Researcher: Which surface of the target does the binder cover?

Modeller: The modelled site is a patch made mostly of loops, with a little helix and strand, on the catalytic domain of YqjB, a putative L,D-transpeptidase from Bacillus subtilis. Every structure and binding outcome here is computed, not measured.

Researcher: The target sequence is: PYVIVNKRTNELAVILDNKVEGVYSVATGKTDDLTPEGEFSVTVKAENPYYRKKNIEGGSPDNPLGARWIGFDAKGTDGRIYGIHGTNREESVGKFVSNGCIRMHNDEVVHLFQTIPVGTRVLIT

The starting binder is an antibody Fv: VH: QITLKESGPTLVKPTQTLTLTCTVSGFDLTDHSVNWIRQPPGKALEWLGVIWASGKGYYNAAFMSRLTITKDNSKNQVVLTMNNMDPVDTATYYCARTPERTDDYGFEYWGQGTLVTVSS VL: DIQMTQSPSSLSASVGDRVTITCKASQDIDRFLAWYQQKPGKAPKLLIYDADTLHTGVPDRFSGSGYGTDFTFTISSLQPEDIATYFCQQDDTVQSTFGQGTKLEIK

In silico complex, binder last:
Amino acid sequence: PYVIVNKRTNELAVILDNKVEGVYSVATGKTDDLTPEGEFSVTVKAENPYYRKKNIEGGSPDNPLGARWIGFDAKGTDGRIYGIHGTNREESVGKFVSNGCIRMHNDEVVHLFQTIPVGTRVLIT
Amino acid sequence: QITLKESGPTLVKPTQTLTLTCTVSGFDLTDHSVNWIRQPPGKALEWLGVIWASGKGYYNAAFMSRLTITKDNSKNQVVLTMNNMDPVDTATYYCARTPERTDDYGFEYWGQGTLVTVSS
Amino acid sequence: DIQMTQSPSSLSASVGDRVTITCKASQDIDRFLAWYQQKPGKAPKLLIYDADTLHTGVPDRFSGSGYGTDFTFTISSLQPEDIATYFCQQDDTVQSTFGQGTKLEIK
């Protein structure tokens, strides 16, 4: 499987066996340069991720990562900086509002998390 | 419209306990955190602590032994309690909130501030 | 605890001048730096967050740049209403810290 993110439409498409499995609304960076463009790989996955920057426990209503973290290796990082994740602000999905990560509705990121393994290609255009 | 307002102004004697109430409007305390920040006269801003939407508090290490932040979600109130006040604690105290969108940082919404004077 | 050092501590400039203030973090804070304007007796006003993102309603003569430890704030053409003290703030950790401020005056 692989994932395509279109920054112009704020959509994420999941491709299985050359067919679109689903298309989901996402939030991406508030400026074009914040969400990196290119082809990356999923390197880490976490349920109820800990938000280290602000010391916020997984599962907390304060945690901006929401239900899941799916990290990828953009800009030479190890998957702890850039990722596809849930949210504690569901109303922000579909908008250009993030600091570079790709934000999904929690129900949809849980499904994506179950669908794609580590090593899945992520194309961001 | 989002507003925050600190109680006061307050005159406190050394060793007494300061209690300040921040009354909020236009947002839900179960969805957003509130921070306390102070500014001694002529000096830099100093972050005191935050109370998270979950109700958990985190405090500046320099104050954690005498500082508590609590809230009442139904009353839209966030309360700062600081024990053992000293004249060096004289400052304008602010409550503040981050921007509406989750990844934005900084303090977009501030109360007007309240002067706390600690003197004998 | 992350130290934020501003330069200069005070500055005098003429209307129309380009004004530059710098802020240095004691450790890498990525882009998580904000700039504030504060006038006497008033709460700080957020101007810039994430190093270079202009807050809504802020005039475009204000700008910011930087990454990591070295950050710059610029007023491209100073206006009389820009008399204030300017502060940087790191927001990379839960315990946020502020620069000591730069007092800006008009000649």

Numbering runs sequentially along each chain, without an antibody numbering scheme. Each candidate is made from the best design so far, the incumbent, and compared with it. What does heavy-chain T102->E/light-chain F32->N do?

Modeller: Predicted binding is reduced. The pair adds an acid to CDR-H3 and replaces an aromatic ring in CDR-L1 with a small amide. Neither the starting design nor this candidate is placed reliably on the target, so contacts cannot explain the difference.

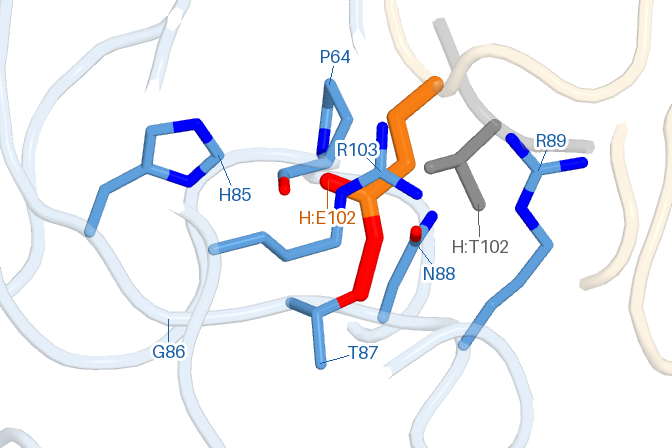
Heavy-chain T102->E with target residues including P64, R89 and R103; the old side chain is gray, the new one orange and the target's residues blue. In every panel, a dashed line is a polar contact in that particular model; only those that persist from model to model count as bonds in the text.

Researcher: What about light-chain R31->K, in CDR-L1?

Modeller: It reduces predicted binding. Lysine keeps the positive charge but offers fewer hydrogen-bond donors than arginine. With the binder's position still uncertain, there is no structural reason to give.

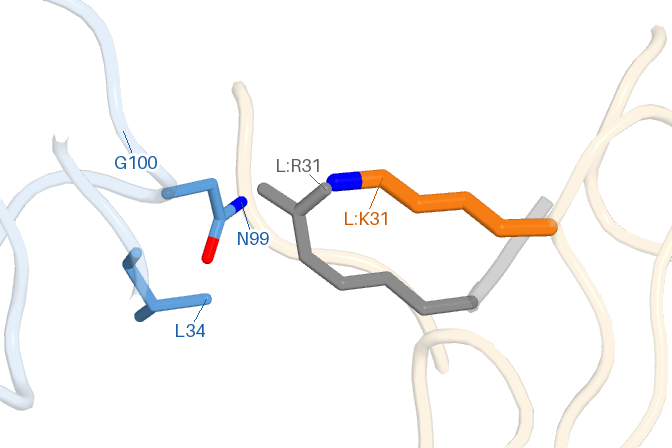
Light-chain R31->K with target L34, N99 and G100.

Researcher: And heavy-chain E100->H/T102->E?

Modeller: Predicted binding is again reduced, and the starting design remains the incumbent. The pair effectively moves a negative charge along CDR-H3, but no dependable arrangement emerges to show what either residue does.

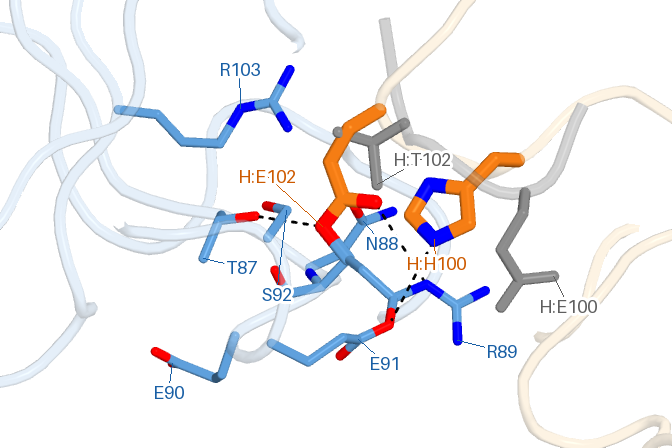
Heavy-chain E100->H/T102->E with target residues including R89, E91, S92 and R103.

Researcher: How does heavy-chain R101->Y fare, in the same loop?

Modeller: Predicted binding is improved, and this candidate becomes the incumbent. The binder now takes up a defined position, with the tyrosine resting against target S92 and V97. A plausible reading is that a neutral ring fills this spot well, whereas arginine brings positive charge toward target R89 and R103.

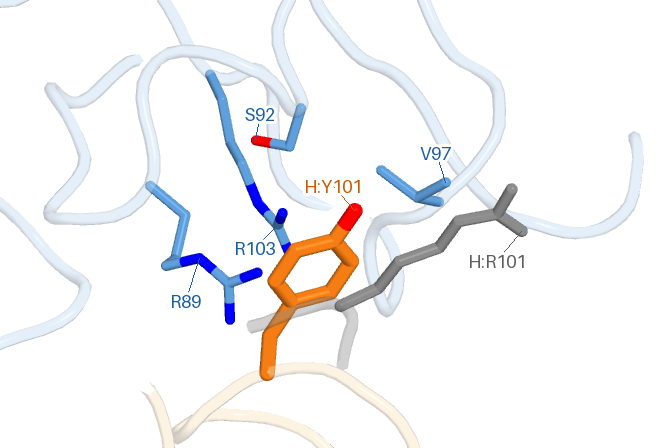
Heavy-chain R101->Y with target R89, S92, V97 and R103.

Researcher: What happens with heavy-chain Y58->T, in CDR-H2?

Modeller: Predicted binding is essentially unchanged, so the incumbent stays. The tyrosine lies against target N55 and hydrogen-bonds to it, while the shorter threonine makes no lasting contact. Elsewhere, heavy-chain A53 loses a backbone hydrogen bond to target D62, and heavy-chain D31 gains contact with target R89. Either the lost contacts matter little or the gain offsets them.

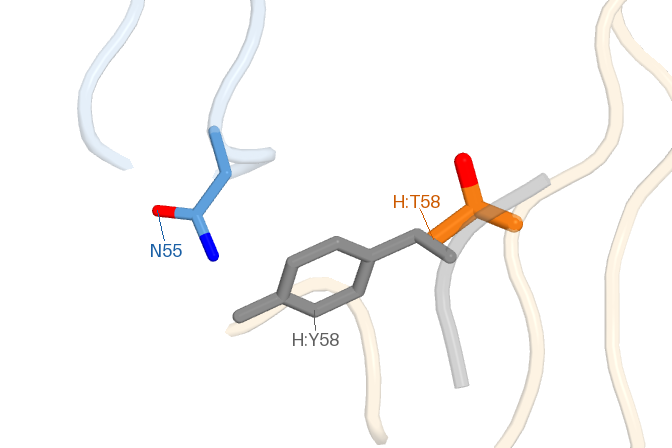
Heavy-chain Y58->T with target N55.

Researcher: What about heavy-chain D104->K/light-chain F32->L?

Modeller: Predicted binding is greatly reduced, and the binder loses its defined position. In the incumbent, heavy-chain D104 grazes target N99, and the ring of light-chain F32 lies against target K53. A new lysine may be repelled by this lysine-rich surface, and leucine may cover target K53 less well, but the two effects cannot be separated.

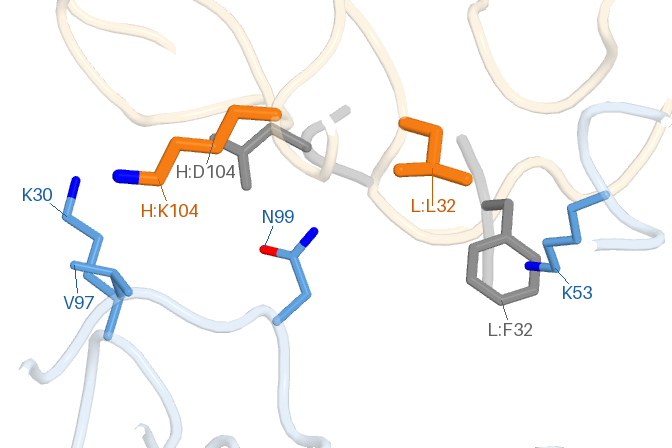
Heavy-chain D104->K/light-chain F32->L with target K30, K53, V97 and N99.

Researcher: And heavy-chain T102->E/light-chain T93->D?

Modeller: This improves predicted binding, and both changes pass into the incumbent. Heavy-chain T102 has no lasting contact, but the glutamate forms a salt bridge and a backbone hydrogen bond with target K54 and sits against target P64. Light-chain position 93, in CDR-L3, only brushes target K53 before and after. Light-chain D92 gains a backbone hydrogen bond to target R52, while light-chain D91 loses its salt bridge to target K54.

Extra negative charge probably suits this basic loop, though neither change is isolated. The same glutamate appears in two earlier candidates with reduced predicted binding, so its value may depend on the residues around it.

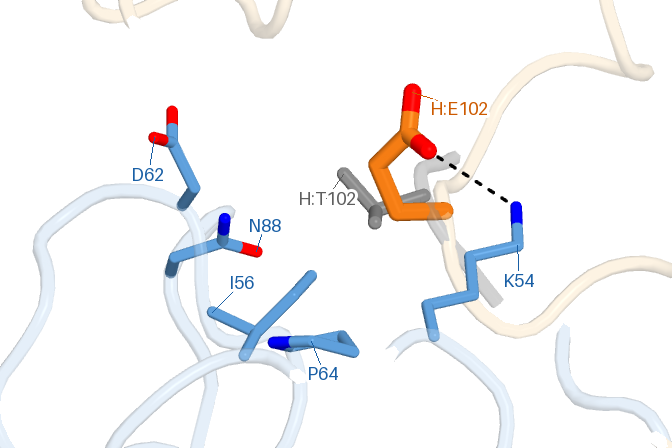
Heavy-chain T102->E with target residues including K54, I56 and P64.

Researcher: What does heavy-chain Y58->S/E102->Q do?

Modeller: Predicted binding is reduced. Serine gives up the contacts with target N55, and glutamine leaves target K54 and P64 to skim target K30 and V97. CDR-H3 contacts shift too: heavy-chain D104 gains a backbone hydrogen bond to target K53, for example, while heavy-chain E100 loses one to target R89. Since threonine is tolerated at heavy-chain position 58, the lost charge is a reasonable suspect, but this pair cannot establish that.

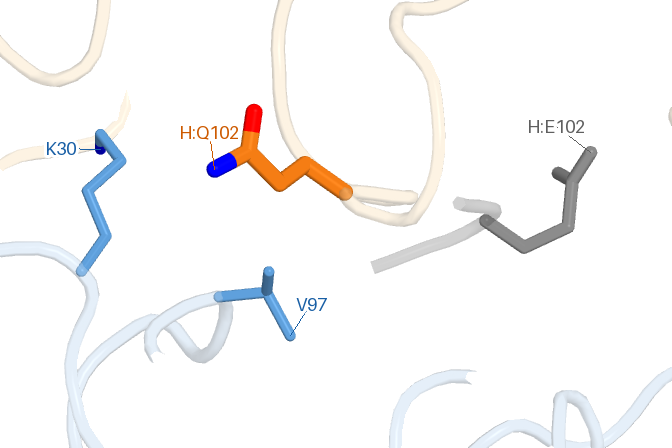
Heavy-chain E102->Q with target K30 and V97, the old binder laid onto the new pose.

Researcher: How about light-chain S96->D, in CDR-L3?

Modeller: The result is reduced predicted binding. Serine has no stable partner, and aspartate only grazes target K54, without a salt bridge. Despite some new contacts elsewhere, heavy-chain E100 loses its backbone hydrogen bond to target R89, heavy-chain Y101 comes away from target R103, and heavy-chain D31 approaches the like charge of target E91. An acid here seems to disturb the wider fit.

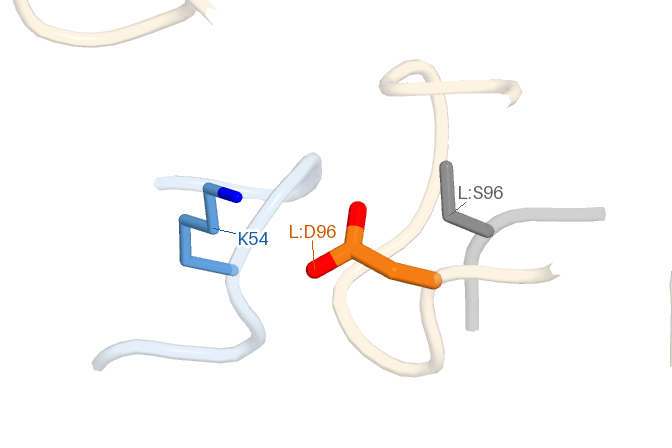
Light-chain S96->D with target K54.

Researcher: And light-chain Y49->H, in the framework?

Modeller: Predicted binding is slightly improved, making this the incumbent. Tyrosine has glancing contact with target K30 and N99, and the smaller histidine keeps only the latter. These contacts do not explain the small gain.

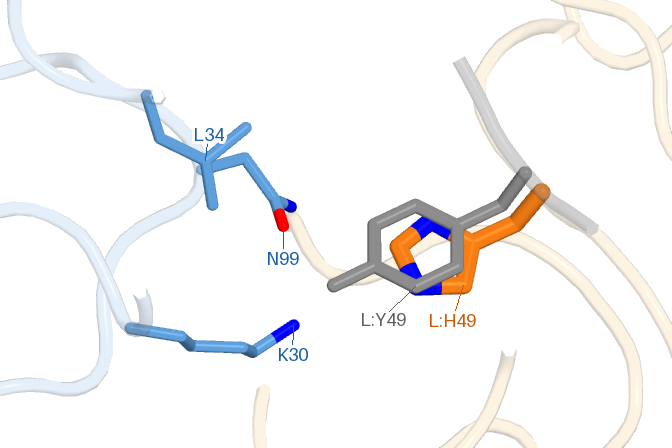
Light-chain Y49->H with target K30, L34 and N99.

Researcher: What comes of heavy-chain H32->Y/W52->L?

Modeller: Predicted binding is sharply reduced, and the binder can no longer be placed reliably. Heavy-chain H32, in CDR-H1, only brushes target R89, whereas heavy-chain W52, in CDR-H2, spreads across target K54, I56 and D62. Leucine probably cannot replace that broad ring, although the bulkier tyrosine could also contribute.

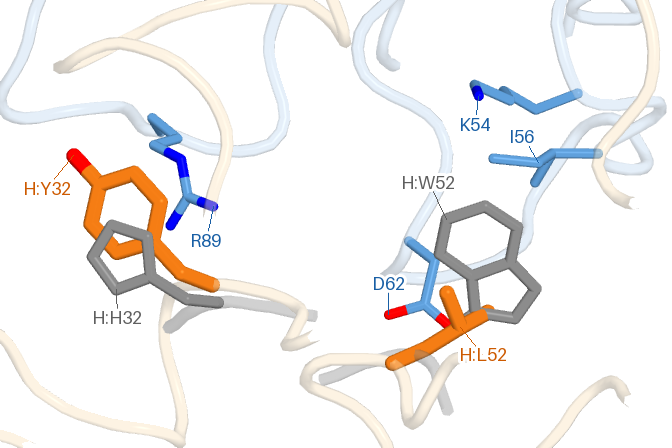
Heavy-chain H32->Y/W52->L with target K54, I56, D62 and R89.

Researcher: What about heavy-chain D103->L, in CDR-H3?

Modeller: This change alone greatly reduces predicted binding. The aspartate lies against target P64, makes a backbone hydrogen bond to target N99 and forms a salt bridge with target R103. With leucine, no trustworthy arrangement remains. The likely cause is that a larger, nonpolar side chain leaves the arginine without its charge partner.

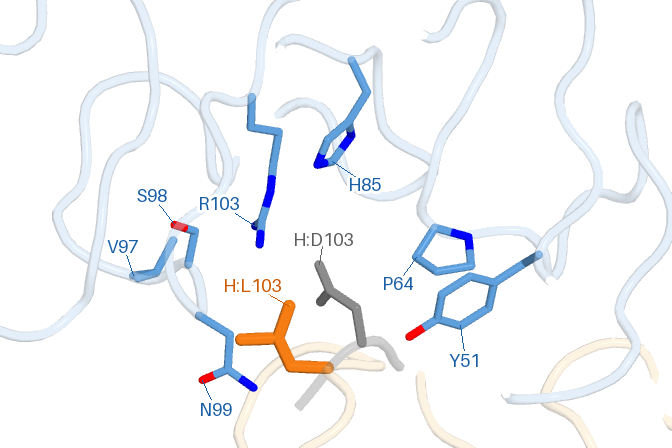
Heavy-chain D103->L with target residues including P64, N99 and R103.

Researcher: How does light-chain V94->E fare, in CDR-L3?

Modeller: Predicted binding is reduced. Valine rests against target K54, and its backbone hydrogen-bonds to the backbone of target K53. Glutamate keeps only faint contact with target R52, K53 and N55. Light-chain D92 gains a salt bridge to target K53, but that apparently does not make up for the lost close fit.

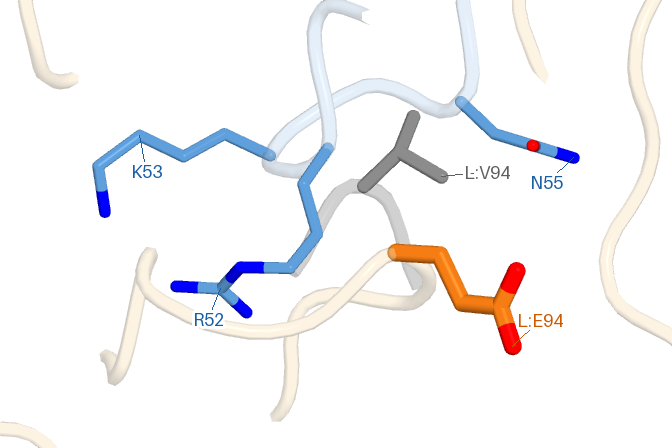
Light-chain V94->E with target R52, K53 and N55, the old binder laid onto the new pose.

Researcher: And heavy-chain Y58->L?

Modeller: It leaves predicted binding about unchanged, and the incumbent keeps its tyrosine. Leucine cannot make the ring hydroxyl's kind of hydrogen bond, and close contact with target N55 gives way to a light brush of target K54 and N55. Light-chain D92 also loses its hydrogen bond and salt bridge to target R52. Together with the threonine result, this suggests the tyrosine's contacts are dispensable.

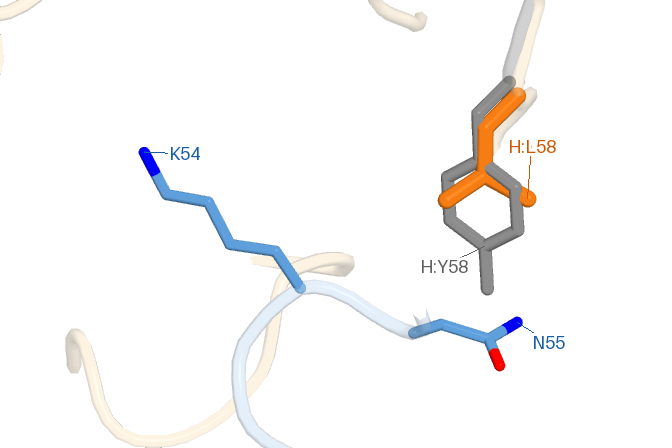
Heavy-chain Y58->L with target K54 and N55.

Researcher: What does heavy-chain D104->V/light-chain D92->Y do?

Modeller: Predicted binding is greatly reduced, and the binder's position becomes uncertain. In the incumbent, heavy-chain D104 forms a salt bridge with target K30 and a hydrogen bond to target N99, while light-chain D92 pairs with target R52. Removing both acids probably costs too much charge pairing, though the share of each is unknown.

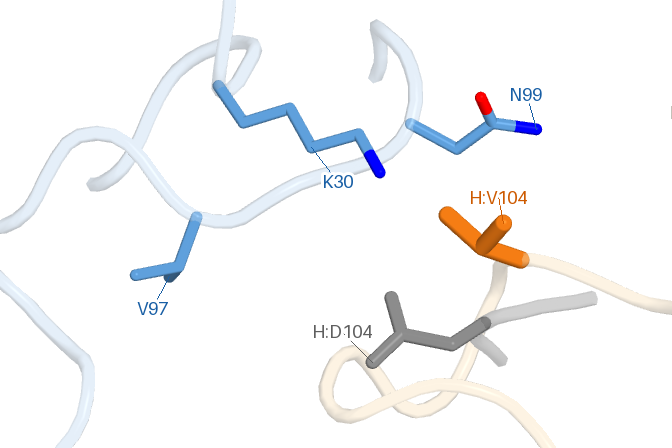
Heavy-chain D104->V with target K30, V97 and N99.

Researcher: Which design is best overall?

Modeller: The one carrying heavy-chain R101->Y/T102->E and light-chain Y49->H/T93->D. Its predicted binding is greatly improved over the start, with moderate confidence in the modelled interface.

Its sequence is: VH: QITLKESGPTLVKPTQTLTLTCTVSGFDLTDHSVNWIRQPPGKALEWLGVIWASGKGYYNAAFMSRLTITKDNSKNQVVLTMNNMDPVDTATYYCARTPEYEDDYGFEYWGQGTLVTVSS VL: DIQMTQSPSSLSASVGDRVTITCKASQDIDRFLAWYQQKPGKAPKLLIHDADTLHTGVPDRFSGSGYGTDFTFTISSLQPEDIATYFCQQDDDVQSTFGQGTKLEIK

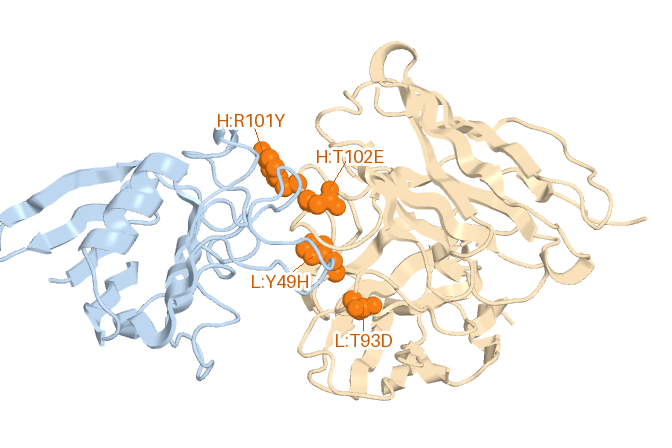
The whole final complex, with the target pale blue, the binder pale orange and side chains that differ from the start as orange spheres.

Researcher: What does this target want from a binder?

Modeller: The predictions favor an acidic CDR-H3 whose charges have specific partners: heavy-chain E100, E102, D103 and D104 meet target R89, K54, R103 and K30, respectively. They also favor tyrosine over arginine at heavy-chain position 101, against target R89, S92, V97 and R103. Heavy-chain Y101 and D103 have the clearest support, because single changes isolate them.

Around that core, the predictions favor a small hydrophobic residue at light-chain position 94, preserving the backbone bond to target K53. Aromatic rings at heavy-chain W52 and light-chain F32, against target K54 and K53, look worth keeping, though that evidence comes from paired changes. Heavy-chain position 58 tolerates threonine or leucine.

The predictions argue against replacing the CDR-H3 acids with neutral or positive residues, and against adding acids just because the target surface is basic: at light-chain positions 94 and 96 they form no salt bridge of their own, and predicted binding is reduced.